Nanobody variants against an anti-sigma factor

The target is the anti-RNA polymerase sigma 70 factor from Gammaproteobacteria.

Target sequence: MASTSPSATAQWQRIETLVQAWLDERQQLIVLLCTLQGVRGLSSREPQQKQLQQFCELLMDYISAGYFEVYRELVNEARHFHRENPALTHHILRQLDSSTDEALAFNADFENPGTCAELKAQLPQRISLLMQTLEERFALEDQLILSIHQQEPPLRQAMH

Starting nanobody, numbered sequentially along its chain: QWQLVESGGGLVQAGGSLRLSCTASGFTVSDYLMAWYRQTAGNEREWVAFITRGDGTSYAKSVKGRFTISRDNAKNTVYLQMNSLKPEDTAVYYCATLSFEFDDPDPLHWGQGTPVTVSS

Computed backbone of the complex, before any changes:
């Protein structure tokens, strides 16, 4: 863990690097989800199960990193640069709960679905619903990022 | 003052079980997402399990089917039941939560950790 107080520019850049790495992970989620949606239109079954398992694993990694790495560092950045908007932050983060629960429900059914015909029949609709849910989540996360991390690095002389 | 105190770690043989406890003071565990992380020597902390305010649970691939996270609101305590333990589960286990309360100076709260050693 970082135990020193870096310069304002160095801290901003560290958070930029963290956010970009996390958004790259989000892009991988989107690619996998689109692949699953496209494979639904193609006659491919065995690669779909592996891709579905990979998607479910990445989804939970993405959600966990959001809560315990990214959102935390954004809130700390807002405090450090005196851009706090606690009401907006609390509102956004409360709104993420429903999409977290929907992701958990999807994973409960589809990470290891076995041979259940009902689940396999539901998969196209469940993928489409999850895509809508994640788009709403991503918009909330983008709003949080934009409200906190939108400005240029502070000048070095702004450090006390 | 927000505090998390982990307990229940120790030495156990492979195949055995342990139950870790995380008791909170200063806040109510049911109001927050709660998680367990672990850290092996020389590595960064890795996510193990979380429980949402709505009691939804999720687990890392390496522990799914063997570990169970749960919550006892009367005791303000979160548990990690660890079954079928393997030597690779040897780590210091940390309880964590995020608070976004307006007057909280650090939104991420960690406990001190409880060490678990699984002997082969």
């Amino acid at each position: 863990m970082a135990s020193t107080s870096p310069s304002a520019t160095a801290q901003w850049q560290r958070i930029e690097t963290l956010v970009q790495a996390w958004l790259d992970e989000r892009q991988q989620l989107i690619v996998l989800l689109c692949t699953l949606q496209g494979v639904r239109g193609l006659s491919s079954r065995e690669p779909q199960q592996k891709q579905l398992q990979q998607f479910c694993e990445l989804l939970m990694d993405y959600i966990s990193a959001g809560y315990f790495e990214v959102y935390r560092e954004l809130v700390n950045e807002a405090r450090h640069f005196h851009r706090e908007n606690p009401a907006l932050t609390h509102h956004i983060l409360r709104q993420l709960d429903s999409s977290t629960d929907e992701a958990l429900a999807f994973n409960a059914d589809f990470e290891n679905p076995g041979t259940c015909a009902e689940l396999k029949a539901q998969l196209p609709q469940r993928i489409s619903l999850l895509m809508q849910t994640l788009e709403e989540r991503f918009a909330l996360e983008d709003q949080l990022i934009l409200s906190i991390h939108q400005q240029e690095p502070p000048l070095r002389q702004a450090m006390h | 003052q927000w505090q998390l105190v982990e307990s229940g770690g120790g030495l156990v043989q492979a195949g055995g079980s342990l139950r870790l406890s995380c008791t909170a003071s200063g806040f109510t565990v049911s109001d927050y997402l709660m998680a367990w992380y672990r850290q092996t020597a020389g590595n960064e902390r890795e996510w193990v399990a979380f429980i949402t305010r709505g009691d939804g649970t999720s687990y890392a691939k390496s522990v799914k089917g063997r570990f169970t996270i749960s919550r006892d609101n009367a005791k303000n305590t979160v548990y990690l039941q660890m079954n079928s333990l393997k030597p690779e589960d040897t780590a210091v286990y940390y309880c964590a939560t995020l608070s976004f309360e307006f007057d909280d100076p650090d939104p991420l709260h960690w406990g001190q950790g409880t060490p678990v050693t699984v002997s082969s």

All structures and outcomes here come from computer predictions of the interface, and none is measured.

1. What do Thr97Asn, Leu98Gln and Glu101Asp do together in the binder's CDR3? Leu98 rests against the target's Tyr67 and Phe68, Glu101 grazes its Arg79, and Thr97 has no lasting contact. Result: Predicted affinity is about the same, and the starting design remains the current lead. Gln98 keeps only target Phe68, and the binder's Asp106 loses its salt bridge to target Arg72. New contacts from binder Phe102 to target Ala78 and Glu84 may compensate.

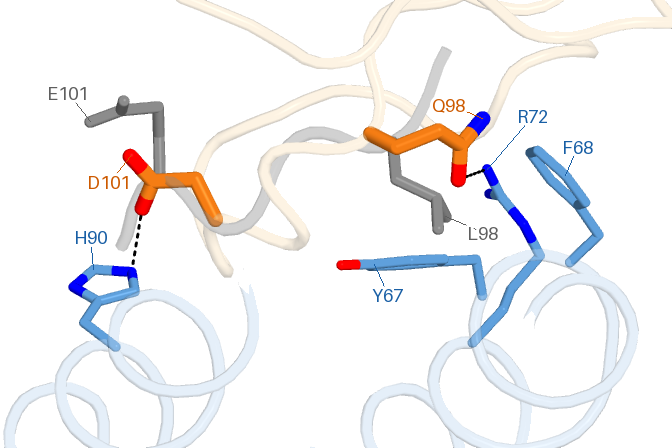
Leu98Gln and Glu101Asp near target Tyr67, Phe68, Arg72 and His90, with old side chains gray, new ones orange and target residues blue. Each close-up shows one of several predicted models, with close polar atoms joined by dashes; a bond that most other predictions lack is treated as absent in the text.

2. How does Leu108Val fare, shortening a CDR3 side chain that lies against the target's Phe68 and Arg72? Result: The calculation shows no clear preference, so the current lead stays. Valine keeps both partners, which suggests that a smaller hydrophobic group is enough here.

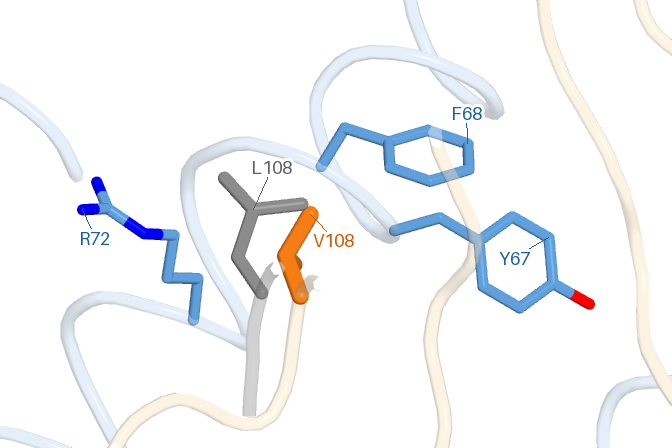
Leu108Val beside target Tyr67, Phe68 and Arg72.

3. What if Phe100Met and Phe102Ile remove aromatic rings from CDR3? Phe100 contacts the target's Val75 and Leu93, and Phe102 its Pro86. Result: Predicted binding hardly changes, and neither replacement is kept. Met100 meets target Tyr67 and Leu93, with a backbone hydrogen bond to His90, while Ile102 covers target Pro86 and Ala87. Other sizeable nonpolar groups can apparently stand in for these rings.

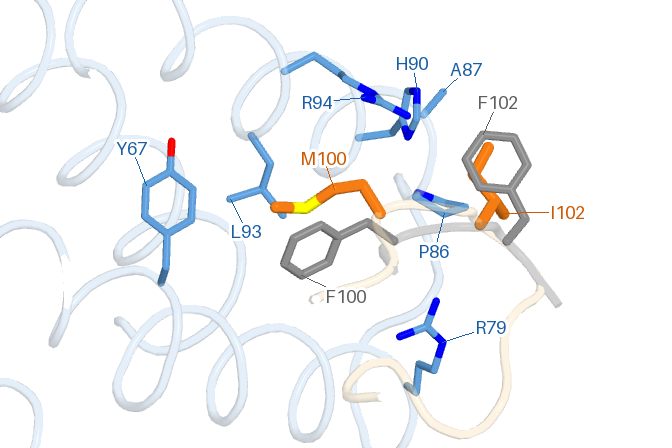
Phe100Met and Phe102Ile among target Tyr67, Pro86, Ala87, His90 and Leu93.

4. What follows from Arg53Tyr in CDR2 with Thr97Trp in CDR3? Arg53 forms a salt bridge with the target's Asp97 and lies against its positively charged Arg94; Thr97 has no regular partner. Result: Predicted affinity decreases, and the variant is dropped. Tyr53 hydrogen-bonds to target Asp97, Trp97 finds no partner, and the CDR3 backbone loses hydrogen bonds to target Arg79. Giving up the salt bridge or disturbing the loop could each be responsible.

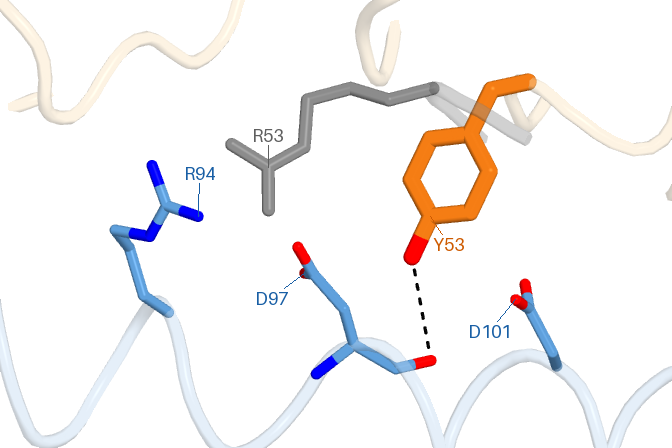
Arg53Tyr with target Arg94, Asp97 and Asp101.

5. And if Arg53Lys is paired with Phe102Gly? The arginine touches the target's Arg94 and Asp97, and the phenylalanine its Pro86. Result: Predicted binding is stronger, and this variant becomes the current lead. Lys53 keeps the salt bridge to target Asp97 without crowding Arg94, and the Gly102 backbone hydrogen-bonds to target Arg79. Less charge repulsion and a more pliable loop are both plausible causes, but their shares cannot be separated.

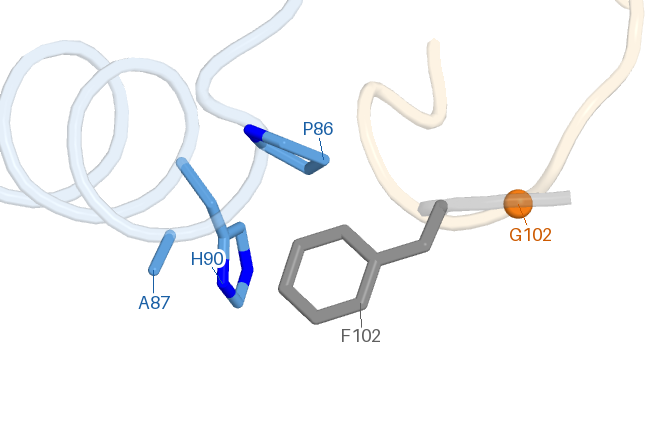
Phe102Gly near target Pro86, Ala87 and His90.

6. What happens with Phe50Ala in CDR2 and Asp106Asn in CDR3? In the current lead, Phe50 sits against the target's Ser64 and Phe68, and Asp106 pairs with its Arg72. Result: The calculation disfavors the variant, which is set aside. The binder shifts, Ala50 touches target Leu104 instead, and neutral Asn106 only brushes target Arg72. The loss probably reflects less buried nonpolar surface, the missing salt bridge, or both.

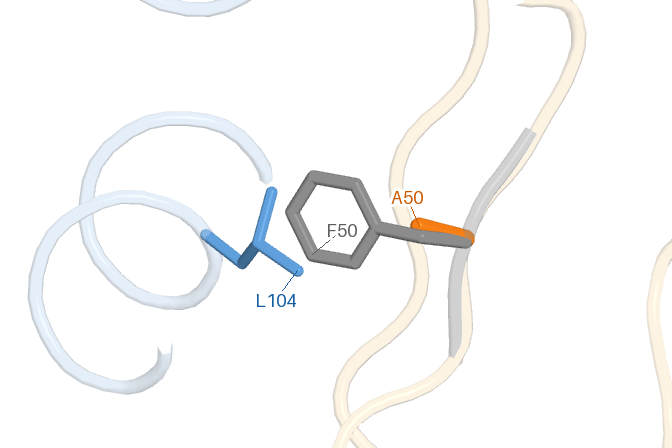
Phe50Ala near target Leu104, with the old binder overlaid on the new pose.

7. What comes of Ser99Asp, which adds a negative charge at a CDR3 position with no persistent target contact? Result: Predicted affinity increases, and Asp99 joins the current lead. It only skims target Arg79, but neighboring binder Phe100 gains contact with target Tyr67 and a backbone hydrogen bond to His90. The aspartate may work indirectly, settling the loop beside a positive part of the target.

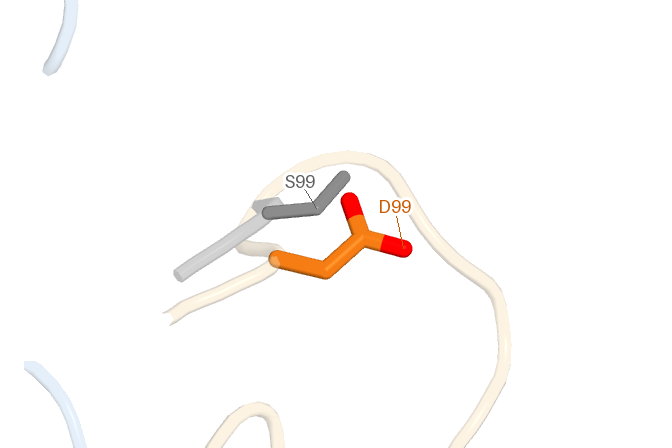
Ser99Asp, with no target residue near enough to be drawn.

8. How do Leu33Ile in CDR1 and Ser58Ile in CDR2 compare? Leu33 contacts the target's Tyr67 and Phe68, and Ser58 its Met60. Result: Predicted affinity is essentially level, so the current lead is retained. Ile33 keeps both aromatic partners, and Ile58 extends to target Ile63 and Leu104. Binder Phe50 and Thr52 lose Leu104, however, so packing seems to be traded between neighbors.

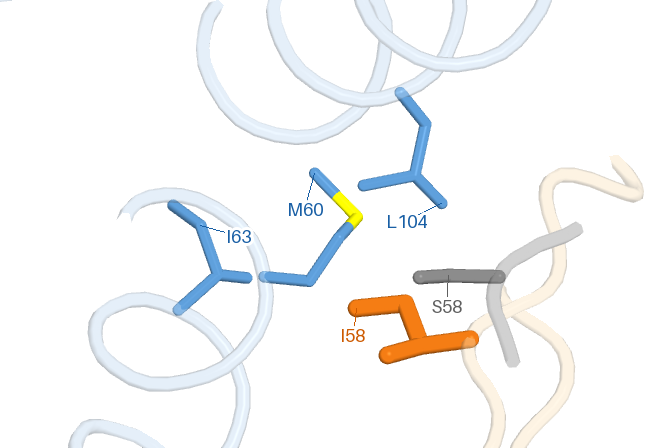
Ser58Ile with target Met60, Ile63 and Leu104.

9. What does Gly54Arg do in CDR2, where the glycine lightly touches the target's Asp101? Result: Predicted binding is much weaker, and the glycine stays. Despite the nearby acid, Arg54 finds no stable partner. The binder moves, and its Leu33 and Ala35 come away from target Phe68. Arginine's broad charged tip may be hard to accommodate in this version of the loop.

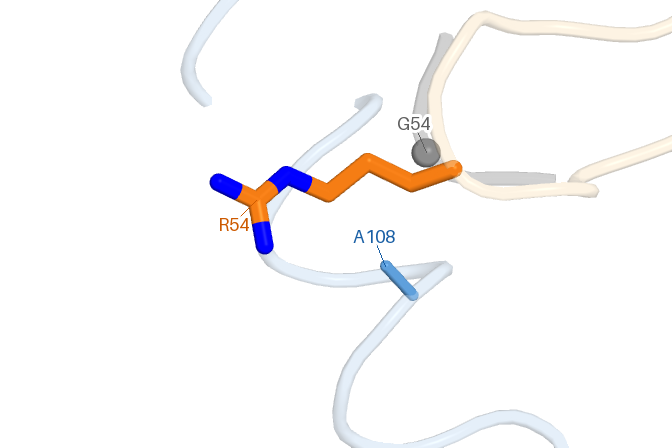
Gly54Arg near target Ala108, with the old binder overlaid on the new pose.

10. What about Thr52Asp in CDR2 with Phe100Leu in CDR3? Thr52 hydrogen-bonds to the target's Asp101 and touches its Leu104. Phe100 now nestles among target Tyr67, Tyr71, Val75 and Leu93, its backbone bonding to Arg79 and His90. Result: Predicted affinity decreases sharply, and both are discarded. The binder docks differently, with Asp52 keeping only target Leu104 and Leu100 only target Tyr67. An acid is likely repelled by target Asp101, and leucine may underfill the ring's site.

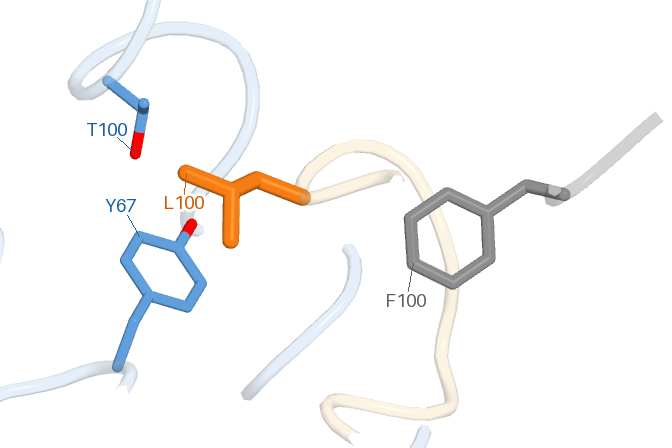
Phe100Leu near target Tyr67 and Thr100, with the old binder overlaid on the new pose.

11. What if Phe100Val and Gly102Trp move the aromatic bulk along CDR3? Phe100 occupies the target patch around Val75 and Leu93, and the Gly102 backbone bonds to target Arg79. Result: The variant is strongly disfavored by the calculation and goes no further. Trp102 takes over target Val75 and Leu93, while Val100 ends up against target Asp97. Both positions lose their backbone hydrogen bonds, suggesting that covering the patch is not enough if the loop rearranges.

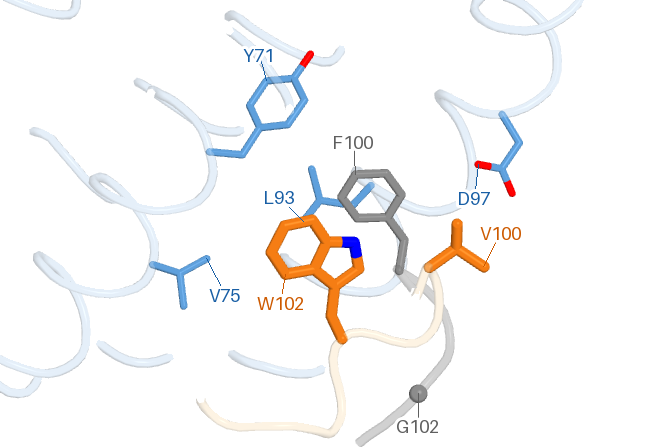
Phe100Val and Gly102Trp with target Tyr71, Val75, Leu93 and Asp97, the old binder overlaid on the new pose.

12. Where do Leu33Ile in CDR1 and Leu98Asn and Asp104Glu in CDR3 take the design? Both leucines touch the target's Tyr67 and Phe68, Leu98 also reaches its Arg72, and the Asp104 backbone bonds to its Arg79. Result: Predicted binding is comparable, leaving the current lead in place. Ile33 and Glu104 preserve the earlier contacts. Asn98 hydrogen-bonds to the backbone of target Tyr67, perhaps offsetting its lost packing.

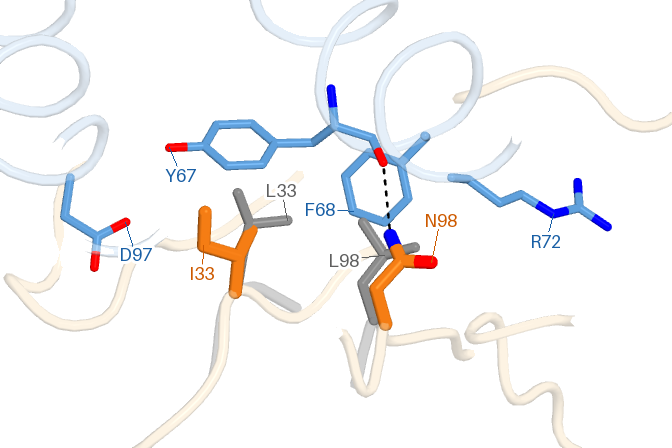
Leu98Asn and Leu33Ile near target Tyr67, Phe68, Arg72 and Asp97.

13. How does Thr52Arg fare alone, replacing the CDR2 threonine that bonds to the target's Asp101 and touches its Leu104? Result: Predicted affinity decreases, so threonine is retained. Arg52 forms salt bridges with target Asp97 and Asp101 and lies along Thr100 and Leu104. These contacts do not explain the decline, though burying a long, charged side chain may cost more than they return.

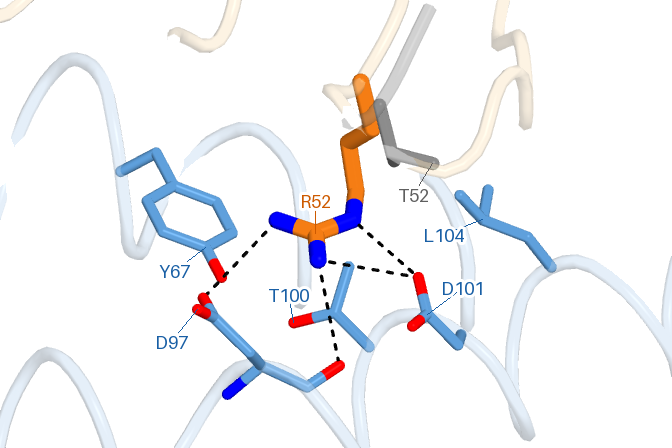
Thr52Arg among target Tyr67, Asp97, Thr100, Asp101 and Leu104.

14. What is the effect of Gly54Lys and Ser58Gly in CDR2 with Leu98Ile in CDR3? Gly54 grazes the target's Asp101, Ser58 meets its Met60, and Leu98 spans its Tyr67, Phe68 and Arg72. Result: The calculation favors this variant, making it the current lead. Lys54 rests against target Asp101, Gly58 makes only faint contact, and Ile98 keeps just target Arg72. Lysine may suit the acidic surface in a way arginine does not, or Gly58 may let the loop adjust; no replacement can take sole credit.

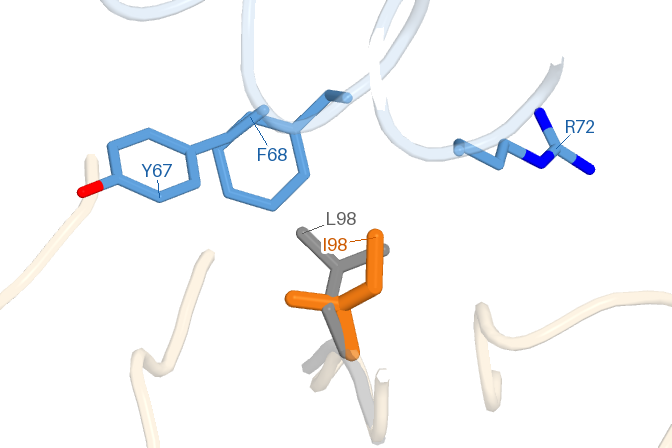
Leu98Ile beside target Tyr67, Phe68 and Arg72.

15. What do Asp106Leu and Pro107Asn do near the end of CDR3? Asp106 forms a salt bridge with the target's Arg72, and Pro107 lies against its Arg72 and Val75. Result: Predicted binding is far weaker, and the current lead stands. Leu106 moves onto target Tyr71, Val75 and Leu93, partly displacing binder Phe100, while Asn107 has no consistent partner. Without the charge pair and the rigid proline, the loop probably loses its shape.

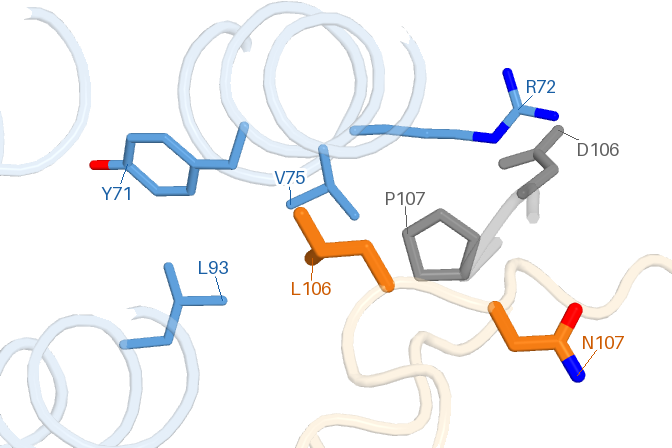
Asp106Leu and Pro107Asn with target Tyr71, Arg72, Val75 and Leu93, the old binder overlaid on the new pose.

16. What if Phe50Leu and Thr52Tyr relocate the aromatic ring in CDR2? Phe50 now touches the target's Ile63, Ser64, Phe68 and Leu104, and Thr52 bonds to its Asp101. Result: A large decrease in predicted affinity rules the pair out. The binder is displaced, Leu50 retains only target Phe68, and Tyr52 makes no lasting contact. Leucine may be too small for one site and tyrosine too large for the other.

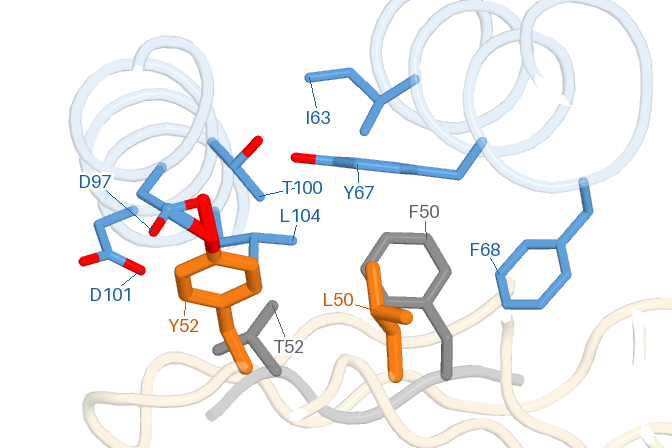
Phe50Leu and Thr52Tyr near target Ile63, Phe68, Asp101 and Leu104.

17. What follows from Gly56Val, at a CDR2 position just within reach of the target's Asp101 and Leu104? Result: Predicted binding is weaker, and the replacement is not kept. Val56 contacts target Met60, Leu104, Asn107 and Ala108, but binder Phe50 loses target Ile63 and binder Lys54 loses target Asp101. The added bulk may lever its neighbors away.

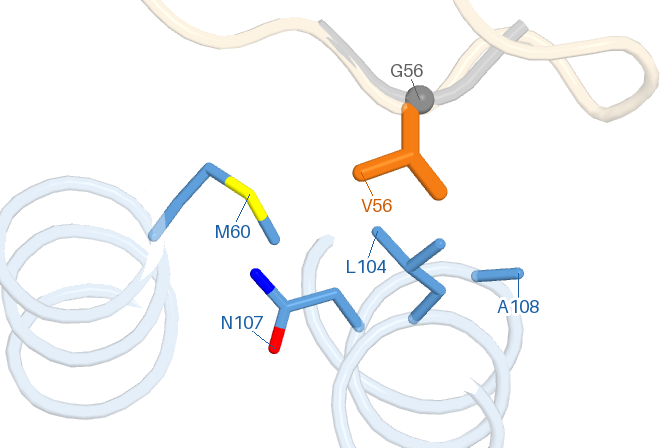
Gly56Val with target Met60, Leu104, Asn107 and Ala108, the old binder overlaid on the new pose.

18. How do Thr52Ser and Gly56Ala in CDR2 combine with Asp106Gly in CDR3? Thr52 bonds to the target's Asp101, Gly56 skims its Asp101 and Leu104, and Asp106 pairs with its Arg72. Result: The calculation heavily disfavors the combination, and the current lead is unchanged. Ala56 meets target Leu104, but the binder shifts, and both the hydrogen bond and the salt bridge disappear. Loosening polar anchors in both loops is a likely cause.

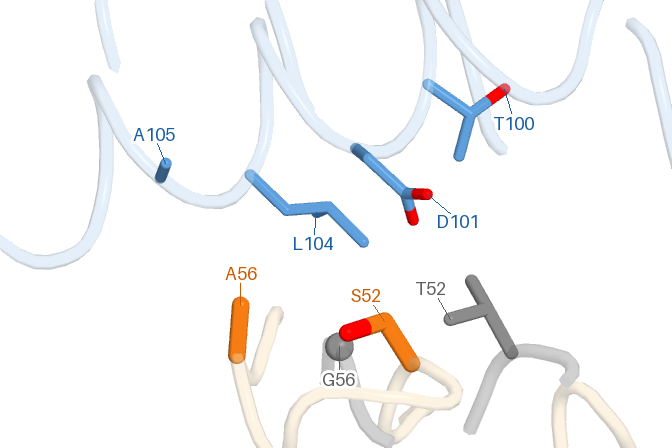
Thr52Ser and Gly56Ala near target Thr100, Asp101, Leu104 and Ala105.

The best design overall is variant 14, whose predicted binding is much stronger than that of the start. It carries Arg53Lys, Gly54Lys, Ser58Gly, Leu98Ile, Ser99Asp and Phe102Gly.

Final sequence: QWQLVESGGGLVQAGGSLRLSCTASGFTVSDYLMAWYRQTAGNEREWVAFITKKDGTGYAKSVKGRFTISRDNAKNTVYLQMNSLKPEDTAVYYCATIDFEGDDPDPLHWGQGTPVTVSS

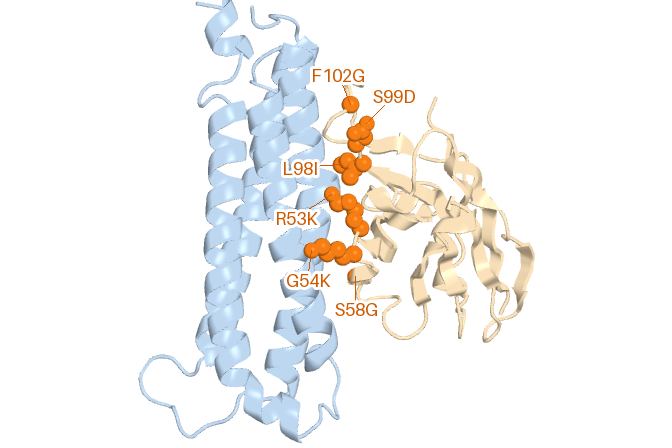
The whole final complex, with the target pale blue, the binder pale orange and side chains that differ from the start as orange spheres.

What, then, does this target want from a binder? The predictions favor nonpolar cover for its helical face. Binder Leu33, Ala35, Tyr37, Trp47 and Phe50 gather around target Phe68, while binder Phe100 fills the patch made by target Tyr67, Tyr71, Val75 and Leu93. Variants with smaller side chains at binder position 50, or leucine or valine at 100, are disfavored, whereas one with Met100 holds level; all of these also carry other replacements.

Around that core, the predictions favor well-placed polar groups: binder Thr52 for target Asp101, binder Lys53 for target Asp97, and binder Asp106, followed by proline, for target Arg72. Framework Lys61 and Lys64 pair with target Glu57 and Glu111, though neither is varied. In CDR3, Asp99 is favored despite little direct contact, and the backbone bonds to target Asn76, Arg79 and His90. Binder positions 33, 98 and 108 tolerate modest changes.

The calculations argue against arginine at binder positions 52 and 54, valine at 56, and combinations that remove Asp106 or push Phe100 from its patch. They favor keeping both loops seated over adding contacts that dislodge existing ones.